Engineer: The target is a PqqD family protein from Rhodothermus, with this sequence: MARYEPDPRVNFTRFDEGEGVLLHLETKSYYTLNATGVFIWEQLEAGRRTIEALVAALLDHYEVTQEEAERQVRAFLEELEQEGLVQRQV

The starting design is an antibody Fv: VH: EVQLVESGGGLVQPGGSLRLSCAASGFTFSGYSMNWVRQAPGKGLEWVGQILDKDFSYTTHYAESVKGRFTISRDDSKNSLYLQMNSLKTEDTAVYYCARGRKRKSKDGGYWGQGTTVTVSS VL: DIVMTQTPLSLSVTPGQPASISCKSSQSLTYGGRITFLNWVLQKPGQSPQRLIYEASNRDSGVPDRFSGSGSGTDFTLKISRVEAEDVGVYYCMQTYGAPTFGQGTKLEIK

The two are predicted to dock like this:
């Protein structure tokens, strides 16, 4: 079961309207977050580090299908891993 | 009061195109996912597709029977939902309903419009 | 697609008597042992559909308490404790675990 750890060099800023940005303090690149991205990132910071835990958190908070919640979590984590904002650990 | 009013139905030949609209009022449209559901004459309900709200970047999903032929869009500034139907088949003949998803953390009932009729016939 | 199977497809009930409708899904609709993606919808004669029950057992706003839903996993039941004339119509179960699908419908009539 893979775990996803936030990169400790990433700074998270939350805006009004529920959006946000992640800034990698070393590369200076940043990644914008919509409201679901903010929610998932906050769950990661709170210690939910597996796809299963993050999907469960989404389903508790949003009325969406299980398949949609899983698609959102997997796509988000894949993008963050590609950007070096989280590290996948087996 | 919540209202959903579909329009744009009509008679069209196979292979033709039609655009349905759904005008919403009485609620904050931008905070809800929206669905299209259809009902063929004398038959049960069939989900057609959905468009999620801004929180989900307006992601769309479609029933396999309409993928590649139908496109759902929305305009939150006009409180409107749309269904673009291309390459229509006689099997697409139905009453088309727009249906509101539930607002997050709400016990609001699901709301459906009155429907608009699409007839695909030679 | 997840297949939803309703029984019976037709039901004729004397006013004041209970009614029960069964719905079975081709796969579990319960995630993590606690979230169930099953809804019940009613279409009254000449009207558009309306949702009655969400998450298997929760009544939507304005739905009378004579309606109750139960079940988890793959087996679900809608019960009407005392059928009234206004309850006639077609009842559908619907899953939202994946791409939504409906059961065939159960037509409730008064005899």
């Amino acid at each position: 079961m893979a775990r996803y750890e936030p990169d400790p060099r990433v700074n998270f800023t939350r805006f009004d309207e529920g959006e946000g940005v992640l800034l990698h303090l070393e590369t200076k690149s940043y990644y914008t977050l919509n409201a679901t991205g903010v929610f998932i990132w906050e769950q990661l910071e709170a210690g939910r580090r597996t796809i299963e835990a993050l999907v469960a958190a989404l389903l508790d908070h949003y009325e969406v299908t299980q398949e949609e919640a899983e698609r959102q979590v997997r796509a988000f984590l894949e993008e963050l891993e590609q950007e070096g904002l989280v590290q996948r650990q087996v | 009061e919540v209202q959903l009013v579909e329009s744009g139905g009509g008679l069209v030949q196979p292979g033709g195109s039609l655009r349905l609209s759904c005008a919403a009022s009485g609620f904050t449209f931008s905070g809800y996912s929206m669905n299209w559901v259809r009902q063929a004459p004398g038959k049960g309900l069939e989900w057609v597709g959905q468009i999620l709200d801004k929180d989900f970047s307006y992601t769309t999903h479609y029933a396999e029977s309409v993928k590649g032929r139908f496109t759902i869009s929305r305009d939150d500034s006009k409180n409107s939902l749309y269904l673009q139907m291309n390459s229509l088949k006689t099997e697409d003949t139905a009453v088309y309903y727009c249906a509101r998803g539930r607002k997050r953390k709400s016990k609001d009932g699901g709301y459906w419009g009155q429907g608009t009729t699409v007839t695909v016939s030679s | 697609d997840i297949v939803m199977t309703q029984t019976p497809l037709s039901l004729s009930v004397t006013p004041g008597q209970p009614a029960s409708i069964s719905c079975k899904s081709s796969q579990s609709l319960t995630y993590g042992g606690r979230i169930t993606f099953l809804n019940w919808v009613l279409q009254k004669p000449g009207q558009s559909p309306q949702r009655l029950i969400y998450e298997a057992s929760n009544r939507d706003s304005g739905v009378p308490d004579r309606f109750s839903g139960s079940g988890s996993g793959t087996d679900f039941t809608l019960k009407i404790s005392r059928v009234e004339a206004e309850d006639v119509g077609v009842y559908y179960c619907m899953q939202t675990y994946g791409a939504p699908t409906f059961g065939q419908g159960t037509k409730l009539e008064i005899k």

How does it sit on the target?

Analyst: Every structure here comes from a model, and every effect on binding is computed from those structures, not measured. H: and L: mark the antibody's heavy and light chains, each numbered sequentially, and residues without a prefix are the target's.

In CDR-H2, H:F56 lies against T36, Y62, V64 and Q72, and H:L52 against E68. H:D55 touches A35 and makes a backbone hydrogen bond with T36, while H:S57 hydrogen-bonds to N34 and the framework residue H:H61 to E68 and R71. In CDR-L1, L:Y31, L:I35 and L:F37 gather around L59 on a target helix, and L:R34 forms a salt bridge with D60. In CDR-L3, L:Y97 bonds backbone to backbone with Q66 and E67.

Engineer: What does H:R104K do in CDR-H3?

Analyst: Predicted affinity increases, and this candidate becomes the current lead. The arginine has no lasting contact with the target, whereas the lysine hydrogen-bonds to the backbone of L59 and lies along D60, H61 and Y62. Both are positive, so the difference is probably shape: a compact ammonium tip may suit the end of this helix better than a broad guanidinium group.

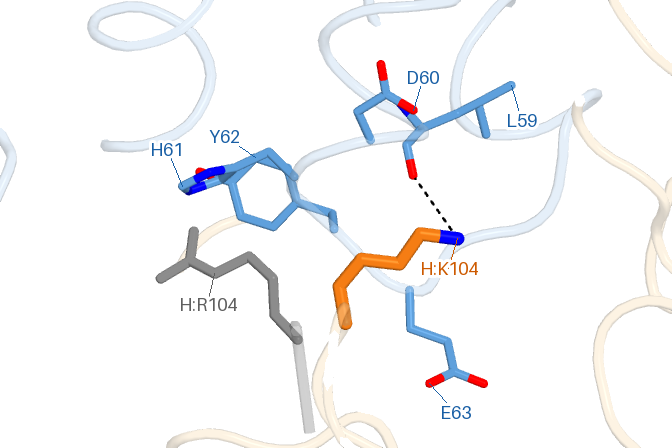
H:R104K beside L59 through E63, with the old binder laid onto the new pose, the old side chain gray, the new one orange and target residues blue. Here and below, any dashes link polar atoms that lie close in one sampled model; the text counts only contacts that most of the models share.

Engineer: And H:L52V, in CDR-H2?

Analyst: That candidate is expected to be a much weaker binder, so leucine stays. Leucine rests against E68, but with valine the antibody cannot be placed reliably. The shorter side chain, branched close to the backbone, may fail to reach E68 or may disturb the loop.

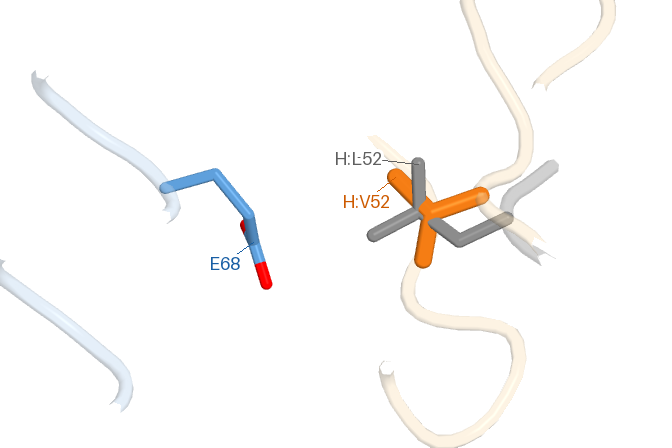
H:L52V shown with target residue E68.

Engineer: How about H:F56N in the same loop?

Analyst: Predicted affinity decreases sharply, and the change is dropped. The phenylalanine ring sits among T36, Y62, V64 and Q72, bridging separate stretches of the target. Asparagine yields no trustworthy pose; presumably a small polar amide cannot replace that broad nonpolar surface.

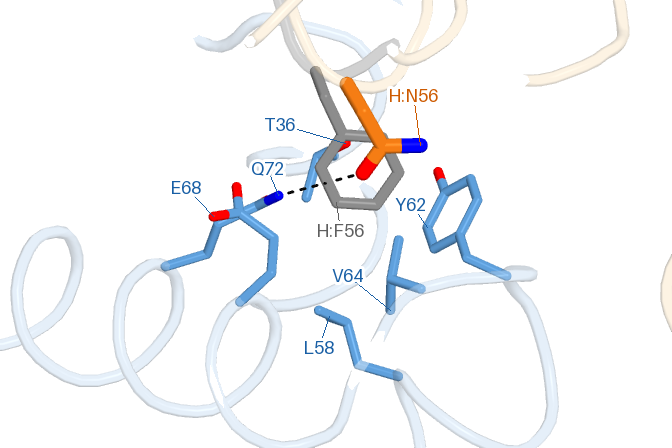
H:F56N among target residues including T36, Y62, V64 and Q72.

Engineer: On the light chain, what happens with L:F37N in CDR-L1?

Analyst: It is expected to be a far weaker binder, and the current lead stands. In the lead, the ring presses against L59, T65 and Q66. The asparagine version has no dependable pose, so lost packing is a plausible cause but only an inference.

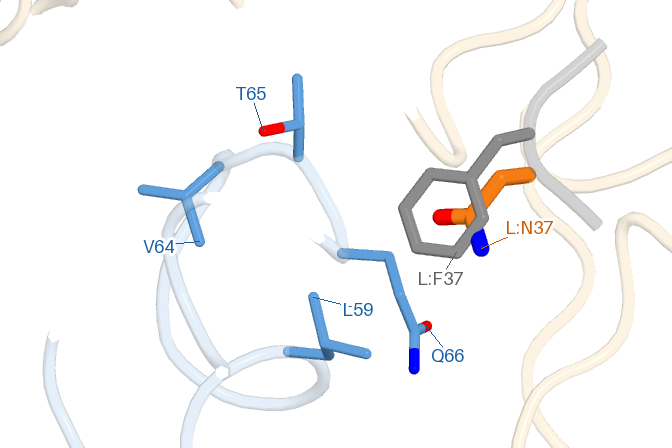
L:F37N near L59, V64, T65 and Q66.

Engineer: What about L:A99H in CDR-L3?

Analyst: Predicted affinity decreases, so alanine is kept. It only grazes E67, and the histidine complex is too uncertain to read. There may be little room for a ring, though the contacts do not settle that.

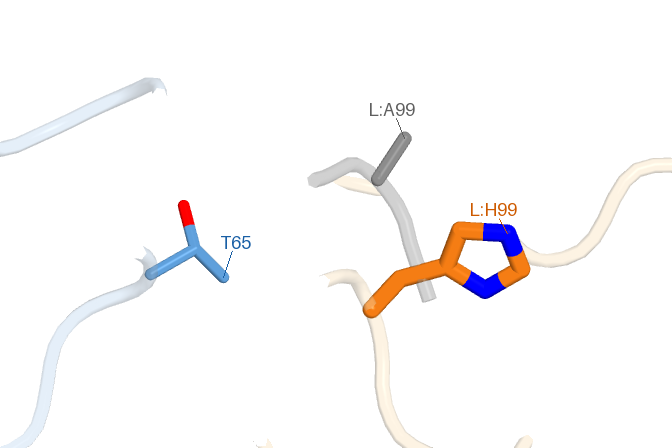
L:A99H shown with T65.

Engineer: And L:Y97T, nearby?

Analyst: This is expected to be a weaker binder and is set aside. Beyond its backbone bonds, the tyrosine lies against Q66 and hydrogen-bonds to it. Threonine may be too short to do the same, but this candidate has no reliable pose to confirm it.

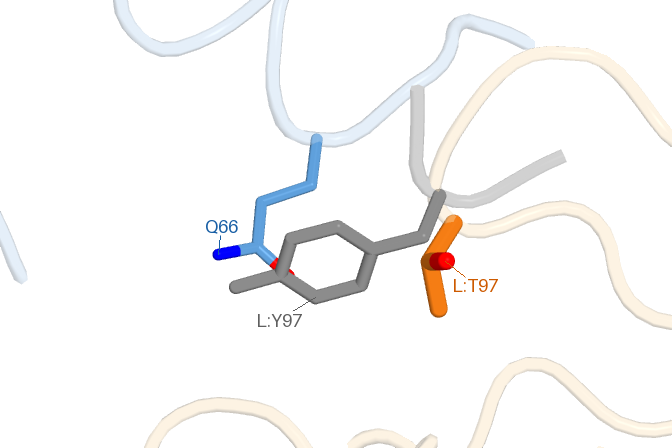
L:Y97T next to Q66.

Engineer: What comes of L:I35Y in CDR-L1?

Analyst: It is expected to be a stronger binder and becomes the current lead. Isoleucine touches only L59. Tyrosine keeps that contact, extends over A56 and D60, and hydrogen-bonds to D60 and the backbone of A56. A ring tipped with a hydroxyl seems to suit this partly nonpolar, partly acidic helix face. Elsewhere, L:Y97 gains contact with E67, while L:Y31 leaves A56 and L:R51 loses a salt bridge with E63.

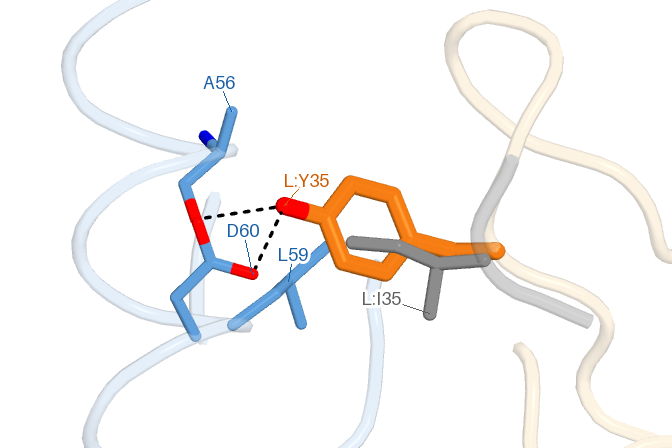
L:I35Y alongside A56, L59 and D60.

Engineer: How does L:D60L in CDR-L2 fare?

Analyst: Predicted affinity increases, and the change joins the current lead. Neither residue keeps any contact with the target, so the effect looks indirect. H:K104 gains a salt bridge with E63, while H:D55 loses contact with Y62. Removing a negative charge may help against such an acidic site, but that is conjecture.

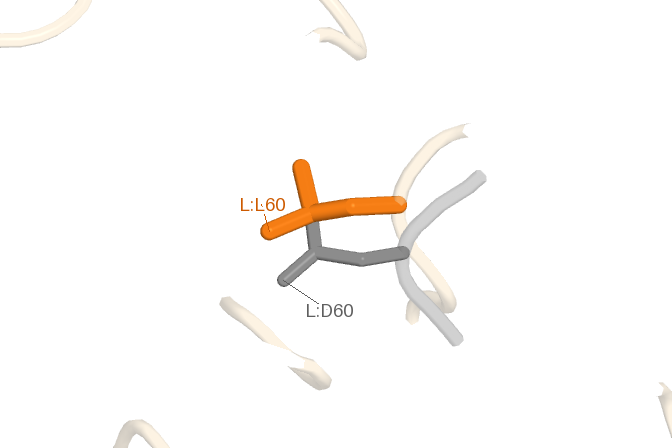
L:D60L, with no target residue close enough to be drawn.

Engineer: What does L:G98S do in CDR-L3?

Analyst: Predicted affinity is about the same, so glycine stays. Glycine brushes T65 and E67. Serine settles against E67, but L:Y97 loses its own contact there, and the effects may cancel.

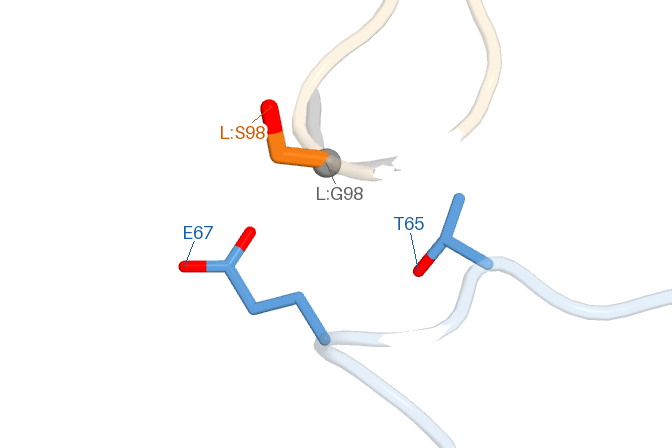
L:G98S beside T65 and E67.

Engineer: Back in CDR-L1, what about L:F37D?

Analyst: Predicted affinity decreases steeply, and phenylalanine remains. Aspartate hydrogen-bonds to Q66 but gives up the ring's packing against L59, T65 and Q66. The heavy chain shifts too: H:D55 trades its hold on A35 and T36 for contact with Y62, while H:K103 and H:K104 gain contacts with E63. Together with the asparagine result, this suggests that a small polar group is a poor substitute for nonpolar bulk here.

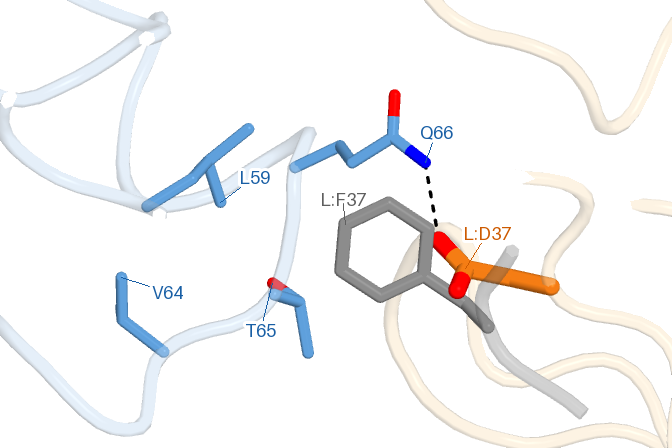
L:F37D with L59, V64, T65 and Q66.

Engineer: And H:S33N, in CDR-H1?

Analyst: This candidate is expected to be a stronger binder, and it takes over as the current lead. Serine makes no consistent contact, whereas asparagine hydrogen-bonds to the backbone of E63. Its slightly longer side chain probably closes the gap to this target loop.

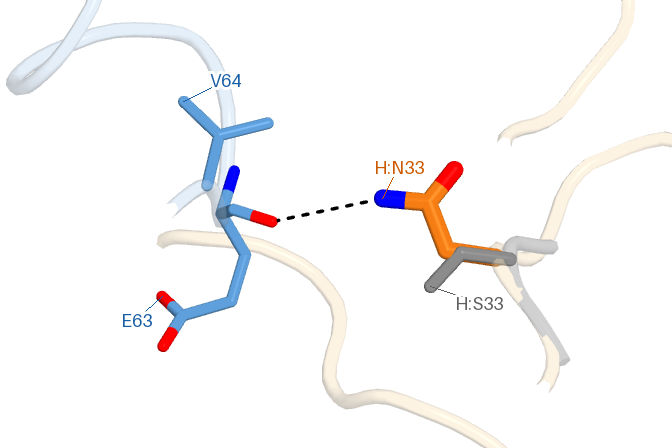
H:S33N near E63 and V64.

Engineer: What is the effect of H:K103L in CDR-H3?

Analyst: Predicted affinity is essentially unchanged, and the lead keeps lysine. Either side chain only skims E63, which suggests that this charge contributes little despite the acidic neighbor.

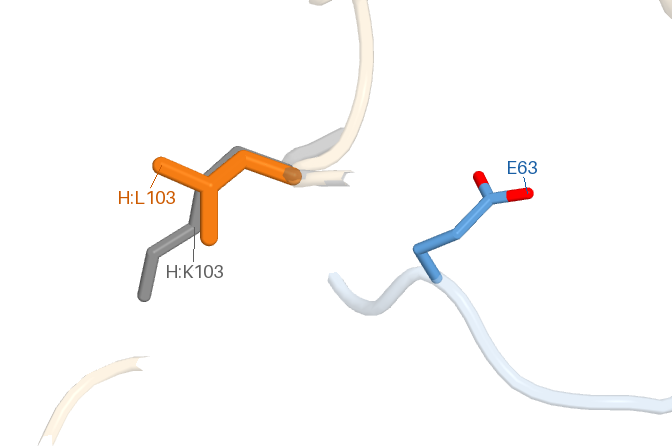
H:K103L shown with E63.

Engineer: And H:K104P, one position along?

Analyst: A weaker binder is expected, so lysine is retained. Proline still lies against D60, H61 and Y62, and touches E63, but the hydrogen bond to the L59 backbone and the salt bridge with E63 are gone. H:R102 also loses its packing against E63. Close contact alone apparently cannot replace the charged, hydrogen-bonding tip.

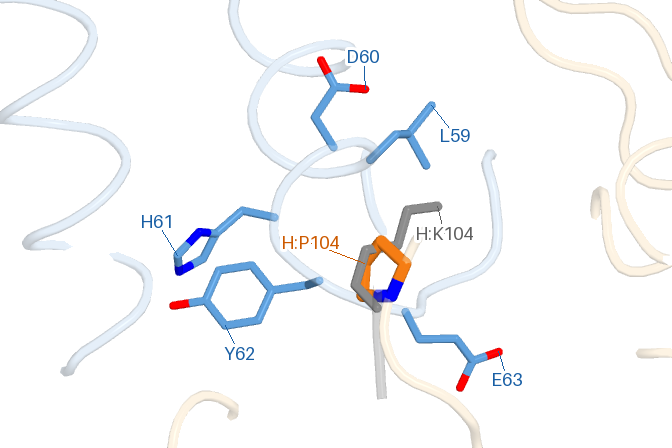
H:K104P beside the stretch from L59 to E63.

Engineer: How does L:G98S do now that the lead carries H:S33N?

Analyst: Predicted affinity again holds level, and the change is not adopted. As before, serine turns glycine's faint touch on E67 into fuller contact while L:Y97 loses its own, with no evident net benefit.

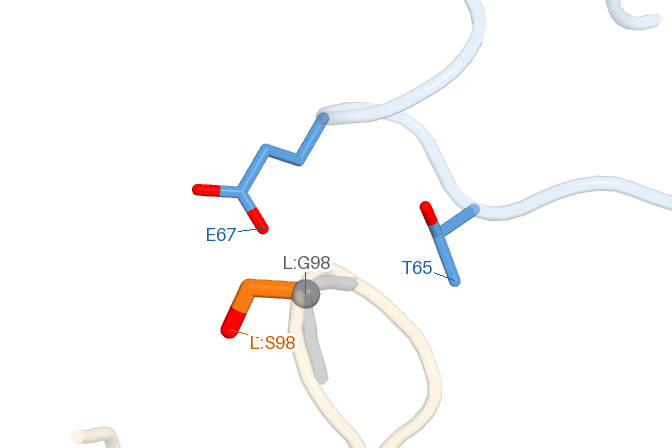
L:G98S with target residues T65 and E67.

Engineer: What about L:Y35I, restoring the starting residue?

Analyst: Predicted affinity decreases, so tyrosine stays. Isoleucine retains only L59, without the packing and hydrogen bonds at A56 and D60. L:Y31 regains A56, but H:D55 loses its backbone-to-backbone bond with T36, and L:Y97 its packing against E67. The reversal supports the tyrosine's value even after the intervening changes.

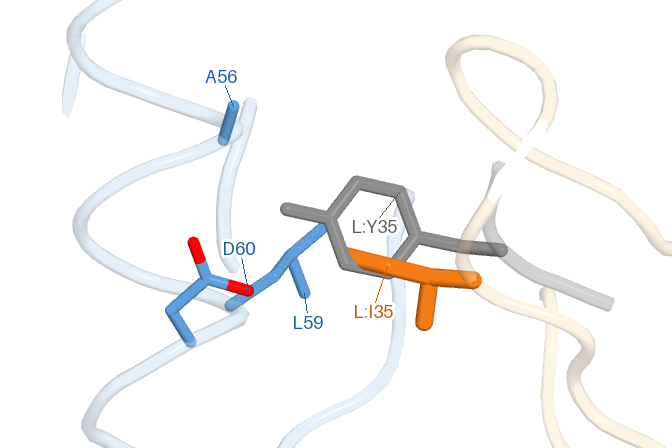
L:Y35I near A56, L59 and D60.

Engineer: What happens with L:Y97W in CDR-L3?

Analyst: It is expected to bind about as well, and the current lead stands. Tryptophan reproduces the tyrosine's backbone bonds and packing with Q66 and E67, as well as the additional hydrogen bond to Q66. Either large aromatic with a polar group seems to serve.

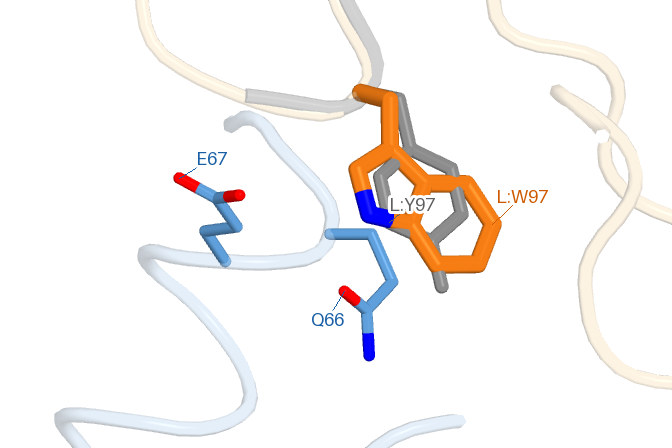
L:Y97W beside Q66 and E67.

Engineer: And L:Y97T on the current lead?

Analyst: Predicted affinity decreases here too, and tyrosine is kept. This time there is a pose to read: threonine preserves the backbone bonds with Q66 and E67 but loses the packing and the additional bond to Q66. H:H61 also loses packing against E68, and H:K104 its salt bridge with E63. The large side chain therefore seems to matter beyond the backbone pairing.

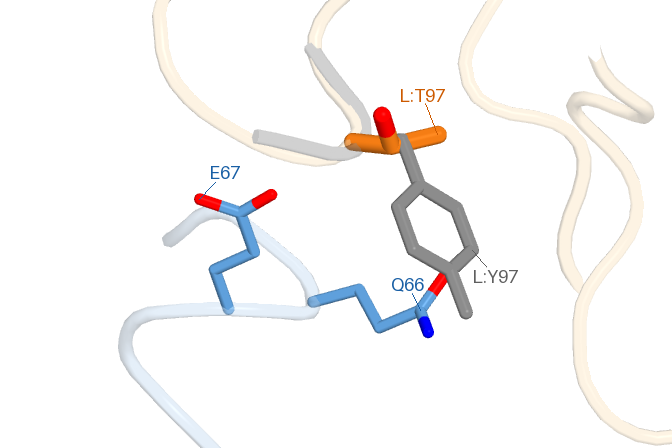
L:Y97T shown with Q66 and E67.

Engineer: What does H:K104Y do in CDR-H3?

Analyst: That candidate is expected to be a much weaker binder and is not carried forward. Tyrosine touches only H61, giving up lysine's contacts with L59, D60, Y62 and E63. New bonds to E63 from H:R102 and L:R51 do not make up the difference. With arginine and proline also behind lysine, the site seems to prefer a slim, flexible, positive side chain.

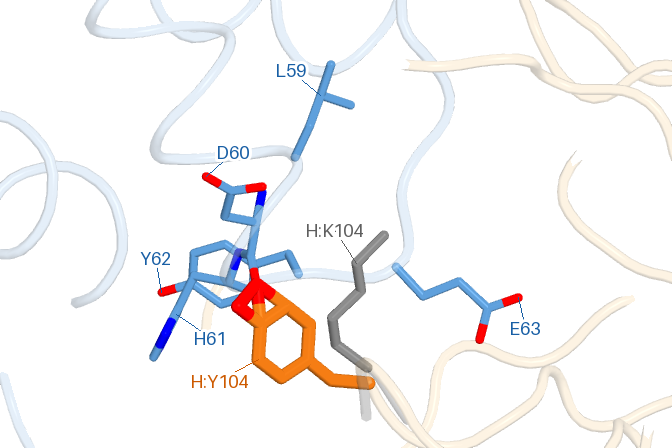
H:K104Y alongside L59, D60, H61, Y62 and E63.

Engineer: Which design comes out best overall?

Analyst: The one carrying H:S33N, H:R104K, L:I35Y and L:D60L. It is expected to be a much stronger binder than the start, and its interface is modelled with confidence. Its sequence is: VH: EVQLVESGGGLVQPGGSLRLSCAASGFTFSGYNMNWVRQAPGKGLEWVGQILDKDFSYTTHYAESVKGRFTISRDDSKNSLYLQMNSLKTEDTAVYYCARGRKKKSKDGGYWGQGTTVTVSS VL: DIVMTQTPLSLSVTPGQPASISCKSSQSLTYGGRYTFLNWVLQKPGQSPQRLIYEASNRLSGVPDRFSGSGSGTDFTLKISRVEAEDVGVYYCMQTYGAPTFGQGTKLEIK

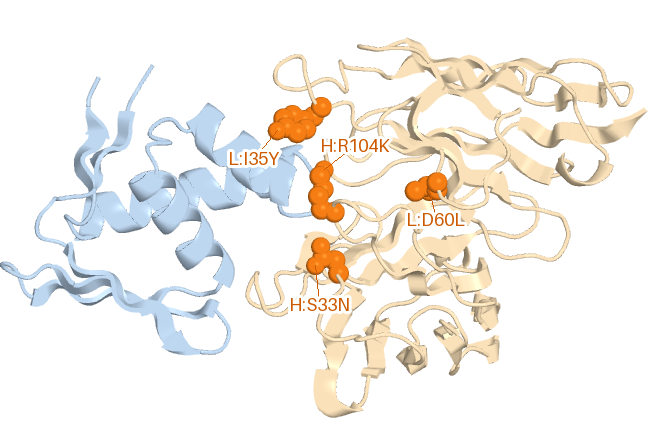
The whole final complex, with the target pale blue, the binder pale orange and the side chains that differ from the start as orange spheres.

Engineer: So what does this target want from a binder?

Analyst: The predictions favor nonpolar packing combined with polar groups that reach the target's backbone and acidic side chains. For packing, they favor H:F56 among T36, Y62, V64 and Q72, L:F37 against L59, T65 and Q66, and the full length of H:L52 at E68. Over Q66 and E67, either L:Y97 or a tryptophan serves.

For polar contacts, they favor H:K104 reaching the L59 backbone and the E63 charge, the hydroxyl-bearing ring of L:Y35 at A56 and D60, and the amide of H:N33 at the E63 backbone. Away from direct contact, L:L60 is preferred to aspartate.

They argue against replacing the interface phenylalanines with small polar residues, shortening H:L52 or L:Y97, putting histidine in place of L:A99, or exchanging H:K104 for arginine, proline or tyrosine. Although the site is acidic, positive charge appears most useful where the side chain's shape lets it reach a partner.